# Fitting a Minibinder to a Plant X8 Domain

A proline stood in a surface loop of the target, an X8 domain-containing protein from Petrosaviidae, with side chains from the second and third helices of a 65-residue minibinder gathered around it. From there the site spread over neighbouring strands, helices and loops.

Target sequence: MAKAESPIISIFSLTFFLLLLTHGGNMEVMRNQRTWCVAKPSADEATLLNILQYACSMTGCKSLQKNSPCFIPDNLISHASFAMNLYYHAMGRNSWNCHFNGTGLIVITDPSYGRCRYE

Starting binder sequence: MIILPKDKDSKEGKKLVKKFLKLIENGEVESDKISKEELEALKKIAESGNAGLVYVYLKEAYENQ

Here is the predicted structure of the unmutated complex.
């Protein structure tokens, strides 16, 4: 949308256009749907390890330290899934942020369990 | 369609997730939403202590389409 004249007119036109796009379907509700990124169930160990190392290098993975709630259960798919979700959230939850060379799965069911809370 | 548990963290919920996997394996529920390879992976994940993650996979495959 081109910015043509005054800021007030441009802002109003954009708001009106967005309202038209949302009539009949609730686009703002759809954009606010909580989504998470987890590893696909059949991902191999080498891929999961690479994802874990990469995602943690980007996010710090403090909640995966040995005394943290998300360390349990101590298995690779659980750790990699939590780490990829940290990365996914940190990058803005765009679909490409959960790609991980085809290993990522976007879900709308909260994967949190017990004291381990996914963002 | 089989209703998955509402509370995946409860003792009962974890048992129901594992039972649901057996129903898929035995053909007692619609089995073509989960491949045989995926089913074996889900069984391993549940045995390793993350039945909650298995619940998420099943809910996405059977309810959240």

All structures here were computed, and every statement about binding is a prediction from a modelled interface, not a measurement. Each candidate carried one change to the template, the best design up to that point.

## Helix 3 and the target's strands

The first candidate carried V56K, and it was predicted to bind the target far less readily. In helix 3 of the binder, V56 had rested against target V107, T109 and P111. With lysine there, the complex could not be modelled reliably, probably because a long, charged side chain suited this largely nonpolar patch poorly.

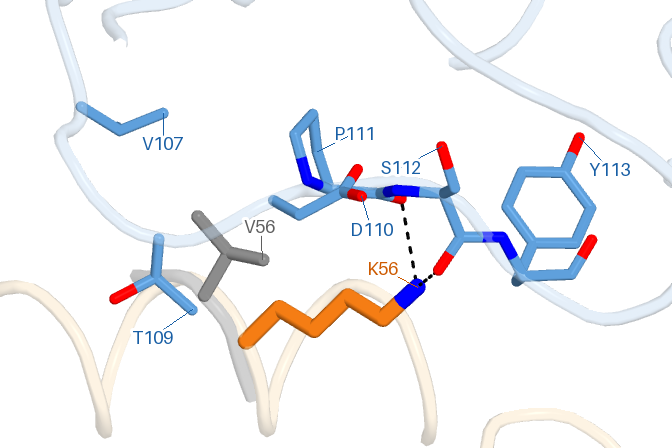
V56K beside target V107, T109 and P111, with the old side chain in gray, the new one in orange and target residues in blue. Only one of the repeated predictions is pictured each time, with dashes for its possible hydrogen bonds; the discussion ignores those that don't recur across predictions.

The model suggested that Y57M left affinity lower than before. The binder's tyrosine had lain against target A39, K40, P41 and L105 and hydrogen-bonded to the A39 backbone. Methionine, lacking both ring and hydroxyl, kept only P41, and binder E60 lost its hydrogen bonds to target T109.

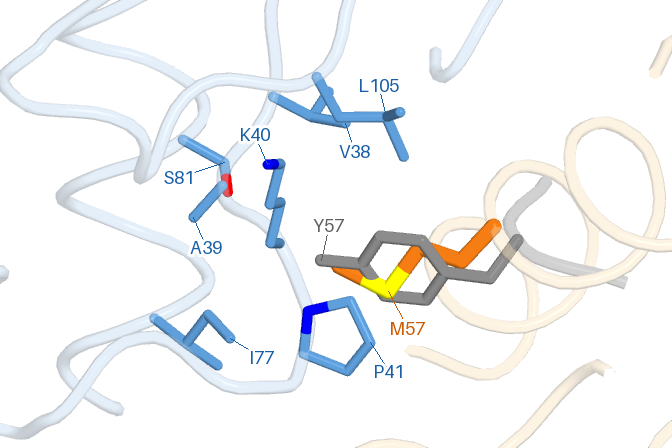
Y57M with target A39, K40, P41 and L105.

## Around target P41 and T109

According to the structural model, A41G left binding essentially unaffected. Removing this helix 2 methyl group nearly abolished its contact with target P41. Binder E38 now met that proline and binder Y57 reached target V38, which may have compensated.

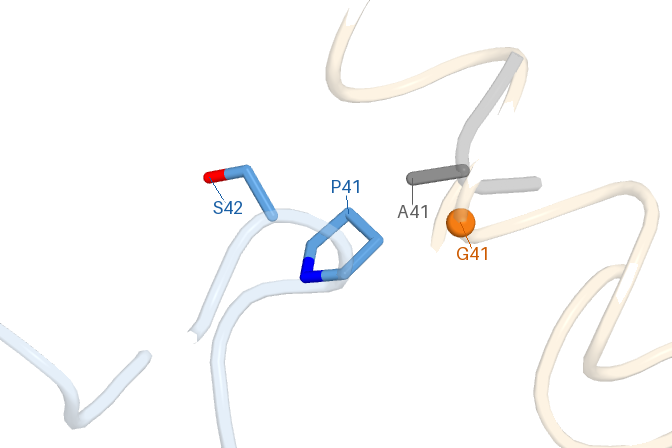
A41G near target P41 and S42.

With V56I, the binder was expected to bind about as before. Isoleucine, also branched and nonpolar, kept the contacts with target V107, T109 and P111. Binder Y55 lost its packing against T109, and binder E60 its hydrogen bonds to it, at no evident net cost.

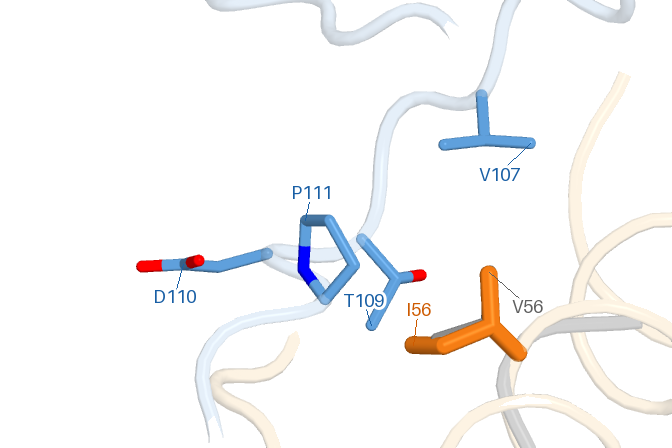
V56I among target V107, T109 and P111.

The model indicated that K59R left affinity roughly where it was. Either long, basic side chain leaned from helix 3 onto target T109, and arginine found no additional partner.

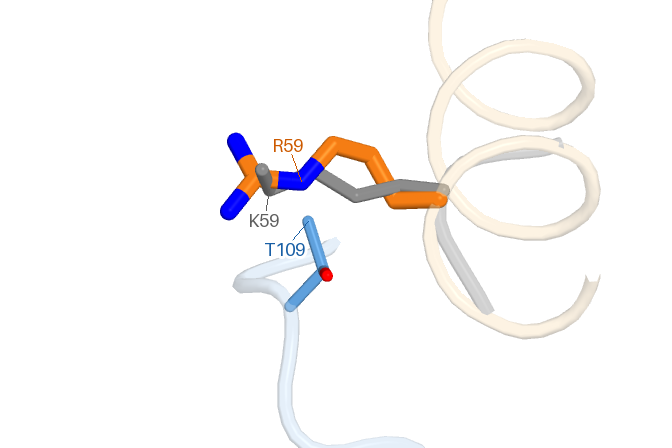
K59R beside target T109.

By the model's estimate, A41M decreased binding. Although larger than alanine, methionine only grazed target P41, while binder I45 lost contact with that proline and binder Y57 with target K40. The added bulk seemed to disturb its neighbours.

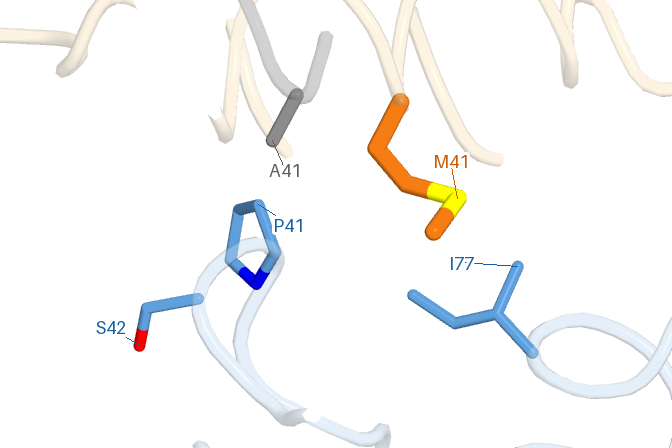
A41M with target P41, S42 and I77.

The candidate bearing E38T was predicted to bind much as the template did. Threonine in helix 2 settled against target P41, which glutamate had only brushed, and the backbone of binder S48 gained a hydrogen bond to target N75. Binder Y57 lost target K40, perhaps offsetting these gains.

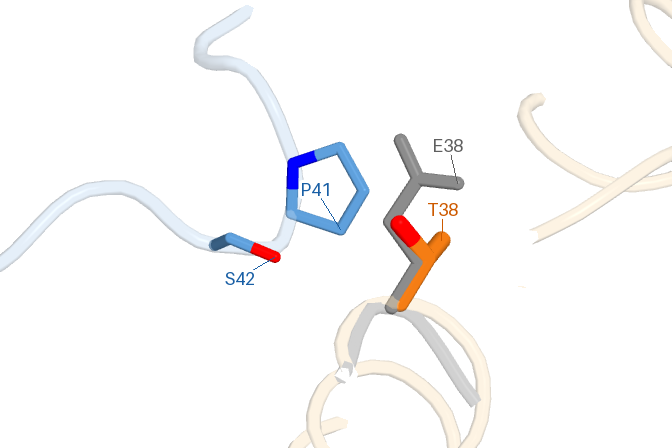
E38T near target P41 and S42.

## The connecting loop and helix 1

The model suggested that G49M lowered affinity. Glycine, in the loop between binder helices 2 and 3, had lain just within reach of target P73; methionine skimmed target Y113 instead. Binder L53 gained target S81, but binder D9 lost target Y113 and G114, and binder Y57 lost target K40. The loop may have needed glycine's backbone freedom.

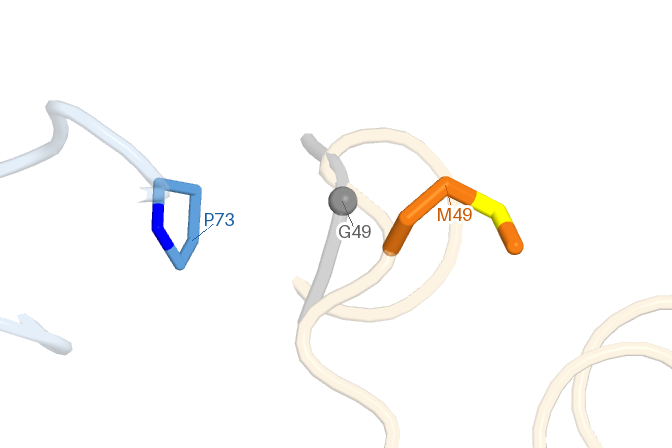
G49M beside target P73.

According to the structural model, K22Q made little difference to binding. Neither side chain at this helix 1 position kept a consistent contact with the target.

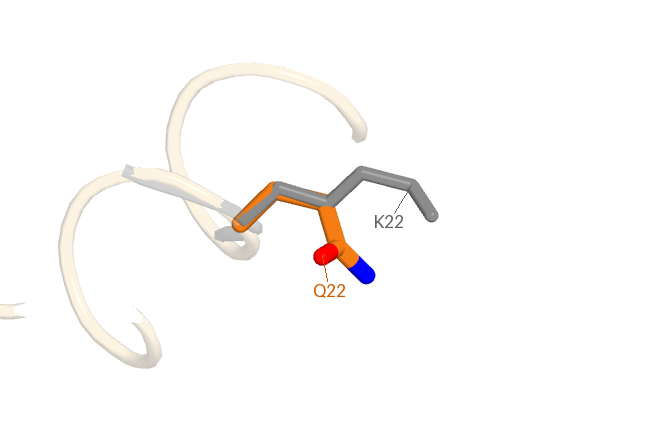
K22Q, with no target residue near enough to be drawn.

## Along the face of helix 3

Given V56E, the binder was predicted to engage the target far less readily. Valine's packing on target V107, T109 and P111 gave way to a complex with no dependable arrangement. Since both charges fared badly and isoleucine was tolerated, the likely problem was burying a charge of either sign.

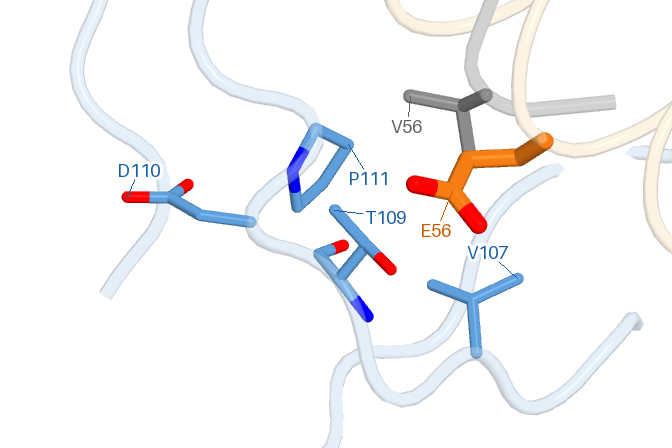
V56E among target V107, T109, D110 and P111.

The model placed the affinity of Y55R below the template's. Tyrosine had packed against target T109, whereas arginine hydrogen-bonded to the backbone of target D110 and S112. Binder K8 lost those same bonds, and binder N50 replaced D9 against target Y113. Arginine apparently competed for a site the binder already occupied.

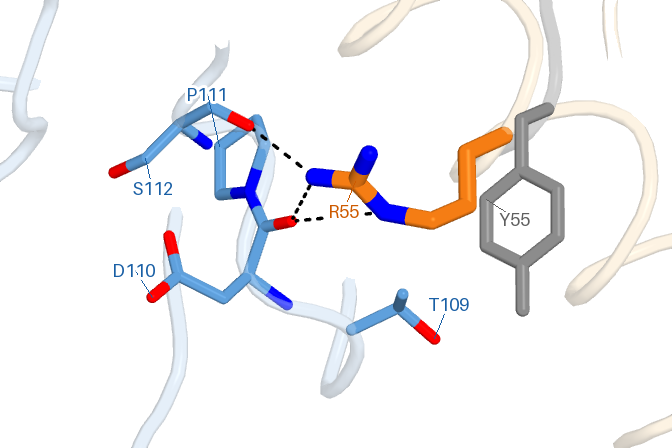
Y55R with target T109, D110, P111 and S112.

In the structural model, E60Y left binding about the same. Glutamate had touched target V107 and hydrogen-bonded to I108 and T109; tyrosine lay against target L105 instead. Binder Q65 took over the contacts of N64 with I108 and T109, suggesting an adaptable helix end.

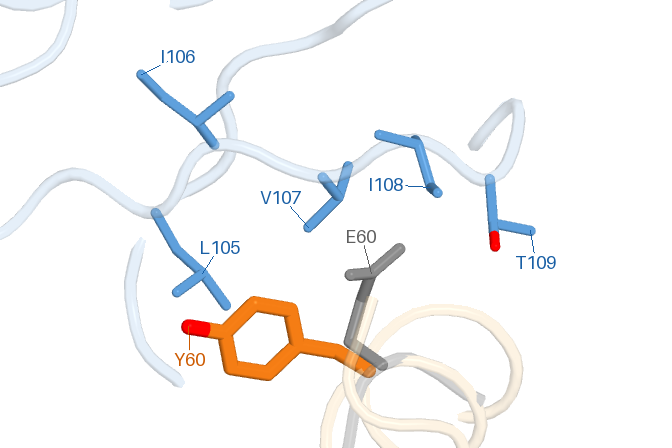
E60Y alongside target L105, V107, I108 and T109.

With L53N, the binder was expected to bind less readily. Leucine's nonpolar contact with target V38 was exchanged for a hydrogen bond to target S81. Binder N50 gained target Y113, but binder Y57 lost its hold on target A39, and binder E60 its bond to the target T109 backbone. The new polar contact seemed a poor substitute for hydrophobic packing.

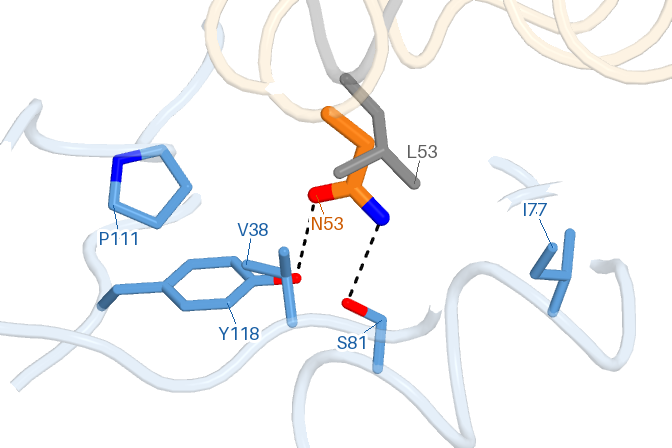
L53N with target V38, I77 and S81.

## Around target N75

The model suggested that S48K left affinity higher than before, and this candidate became the template. Serine, at the end of helix 2, had hydrogen-bonded to target N75. Lysine bonded to N75 through its backbone and also packed against it, so its long aliphatic stem plausibly supplied useful contact surface.

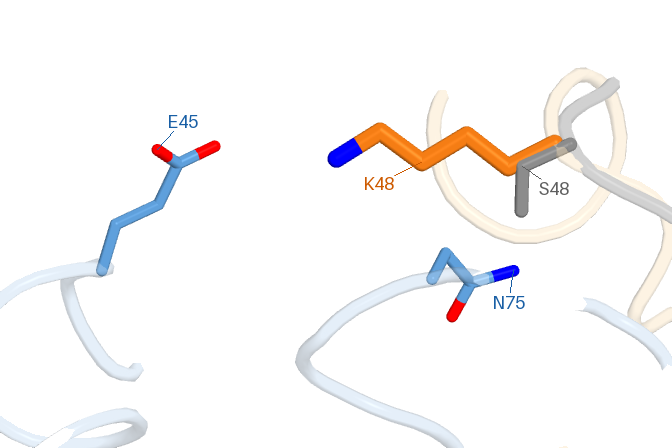
S48K near target E45 and N75.

According to the structural model, adding N50S increased binding further. Asparagine in the binder's connecting loop had touched target P73 and hydrogen-bonded to S78. Serine bonded to target N75 instead, while binder L53 gained target I77 and S81, as though the smaller residue allowed closer seating. The template now carried S48K/N50S.

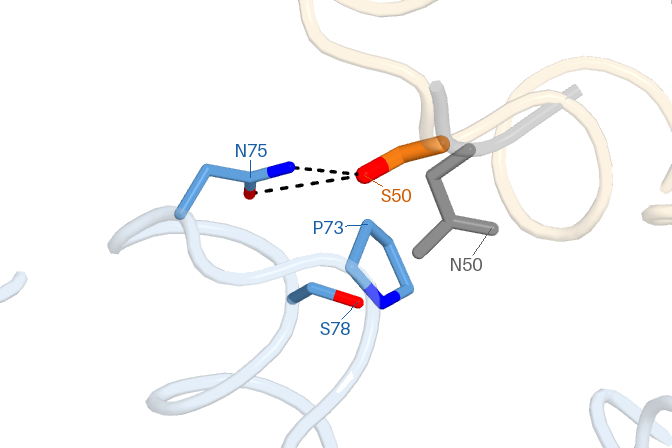
N50S with target P73, N75 and S78.

## The body of helix 1

The candidate with L16Q was predicted to bind less readily than this template. Neither residue steadily touched the target, and the hydrogen bonds gained elsewhere, from binder D9 to target G114 and binder S50 to target S78, did not explain the decline. Leucine may have supported the binder's own fold.

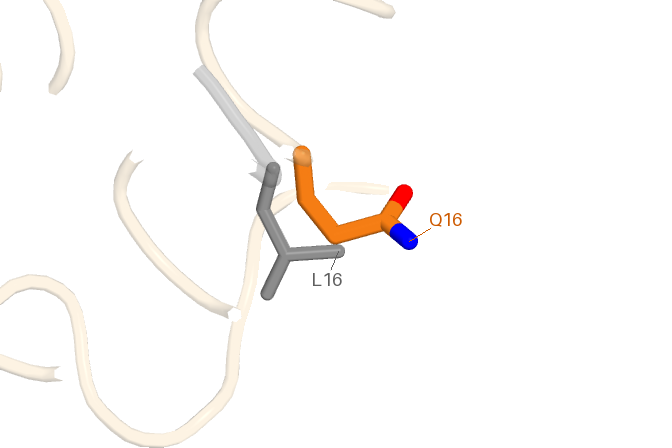
L16Q, with no target residue close enough to show.

## Beside target I77 and Y113

The model indicated that I45M left affinity far lower. Both side chains reached from helix 2 to target P41 and I77, and binder S50 and L53 even gained contacts with target S78. The contacts alone gave no explanation; possibly flexible methionine fitted less snugly than branched isoleucine.

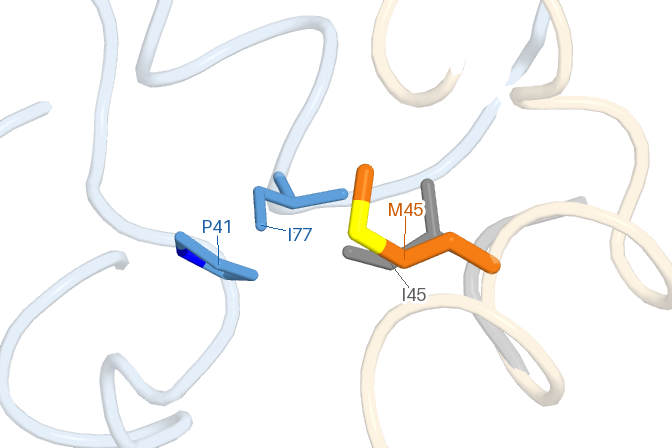
I45M beside target P41 and I77.

By the model's estimate, G52A left binding largely unchanged. The new methyl group in helix 3 reached target Y113, where glycine had made no lasting contact, but this was apparently too little to matter.

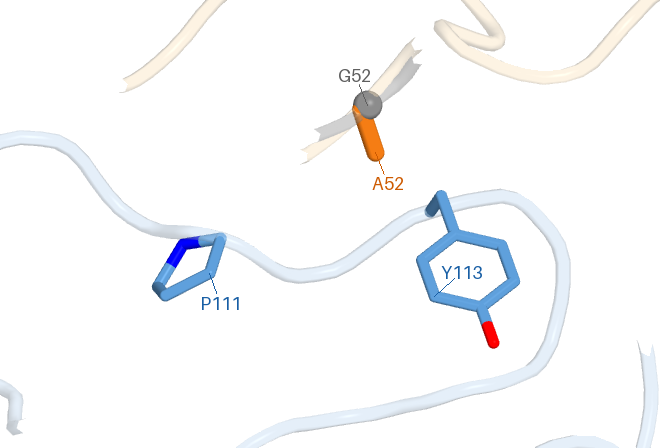
G52A near target P111 and Y113.

Carrying A41Y, the binder was predicted to bind far less readily. Tyrosine met target I77 in place of P41, and binder S50 gained a hydrogen bond to target S78. Together with the glycine and methionine results, this implied little room at binder position 41.

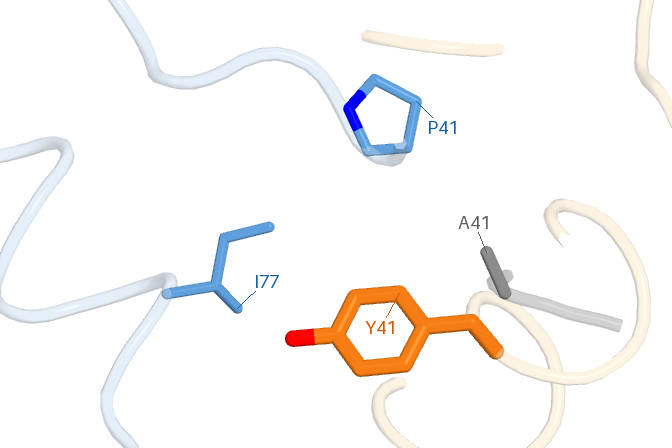
A41Y with target P41 and I77.

## The whole interface

The best design was S48K/N50S, predicted to bind far better than the starting binder. Its interface was modelled with confidence and included a salt bridge between binder K48 and target E45.

Final binder sequence: MIILPKDKDSKEGKKLVKKFLKLIENGEVESDKISKEELEALKKIAEKGSAGLVYVYLKEAYENQ

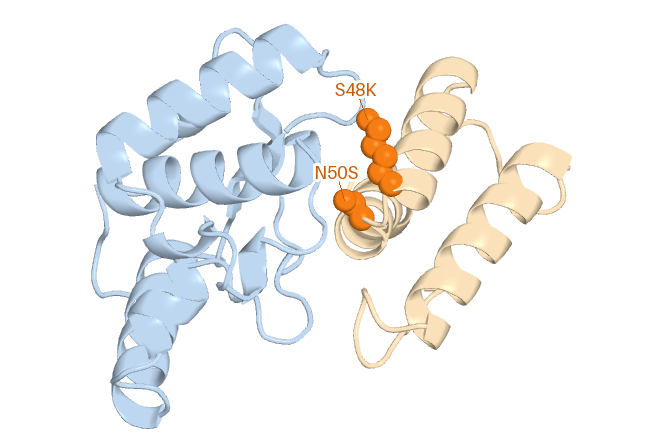
The final complex, with the target in pale blue, the binder in pale orange and the S48K/N50S side chains as orange spheres.

The predictions favored a closely fitted hydrophobic centre: binder I45 against target P41 and I77, binder L53 against target V38, I77 and S81, and valine or isoleucine at binder position 56 against target V107, T109 and P111. Binder Y57 combined aromatic packing with a hydrogen bond to the target A39 backbone. Near target N75, the preferred binder residues were lysine at 48 and a small, polar serine at 50, while positions 22, 38, 52, 59 and 60 tolerated the changes tried.

On the binder, the predictions disfavored charge at 56, bulk at 41, methionine at 45, 49 or 57, polar replacements for L16 and L53, and an arginine at 55 that appeared to compete with K8.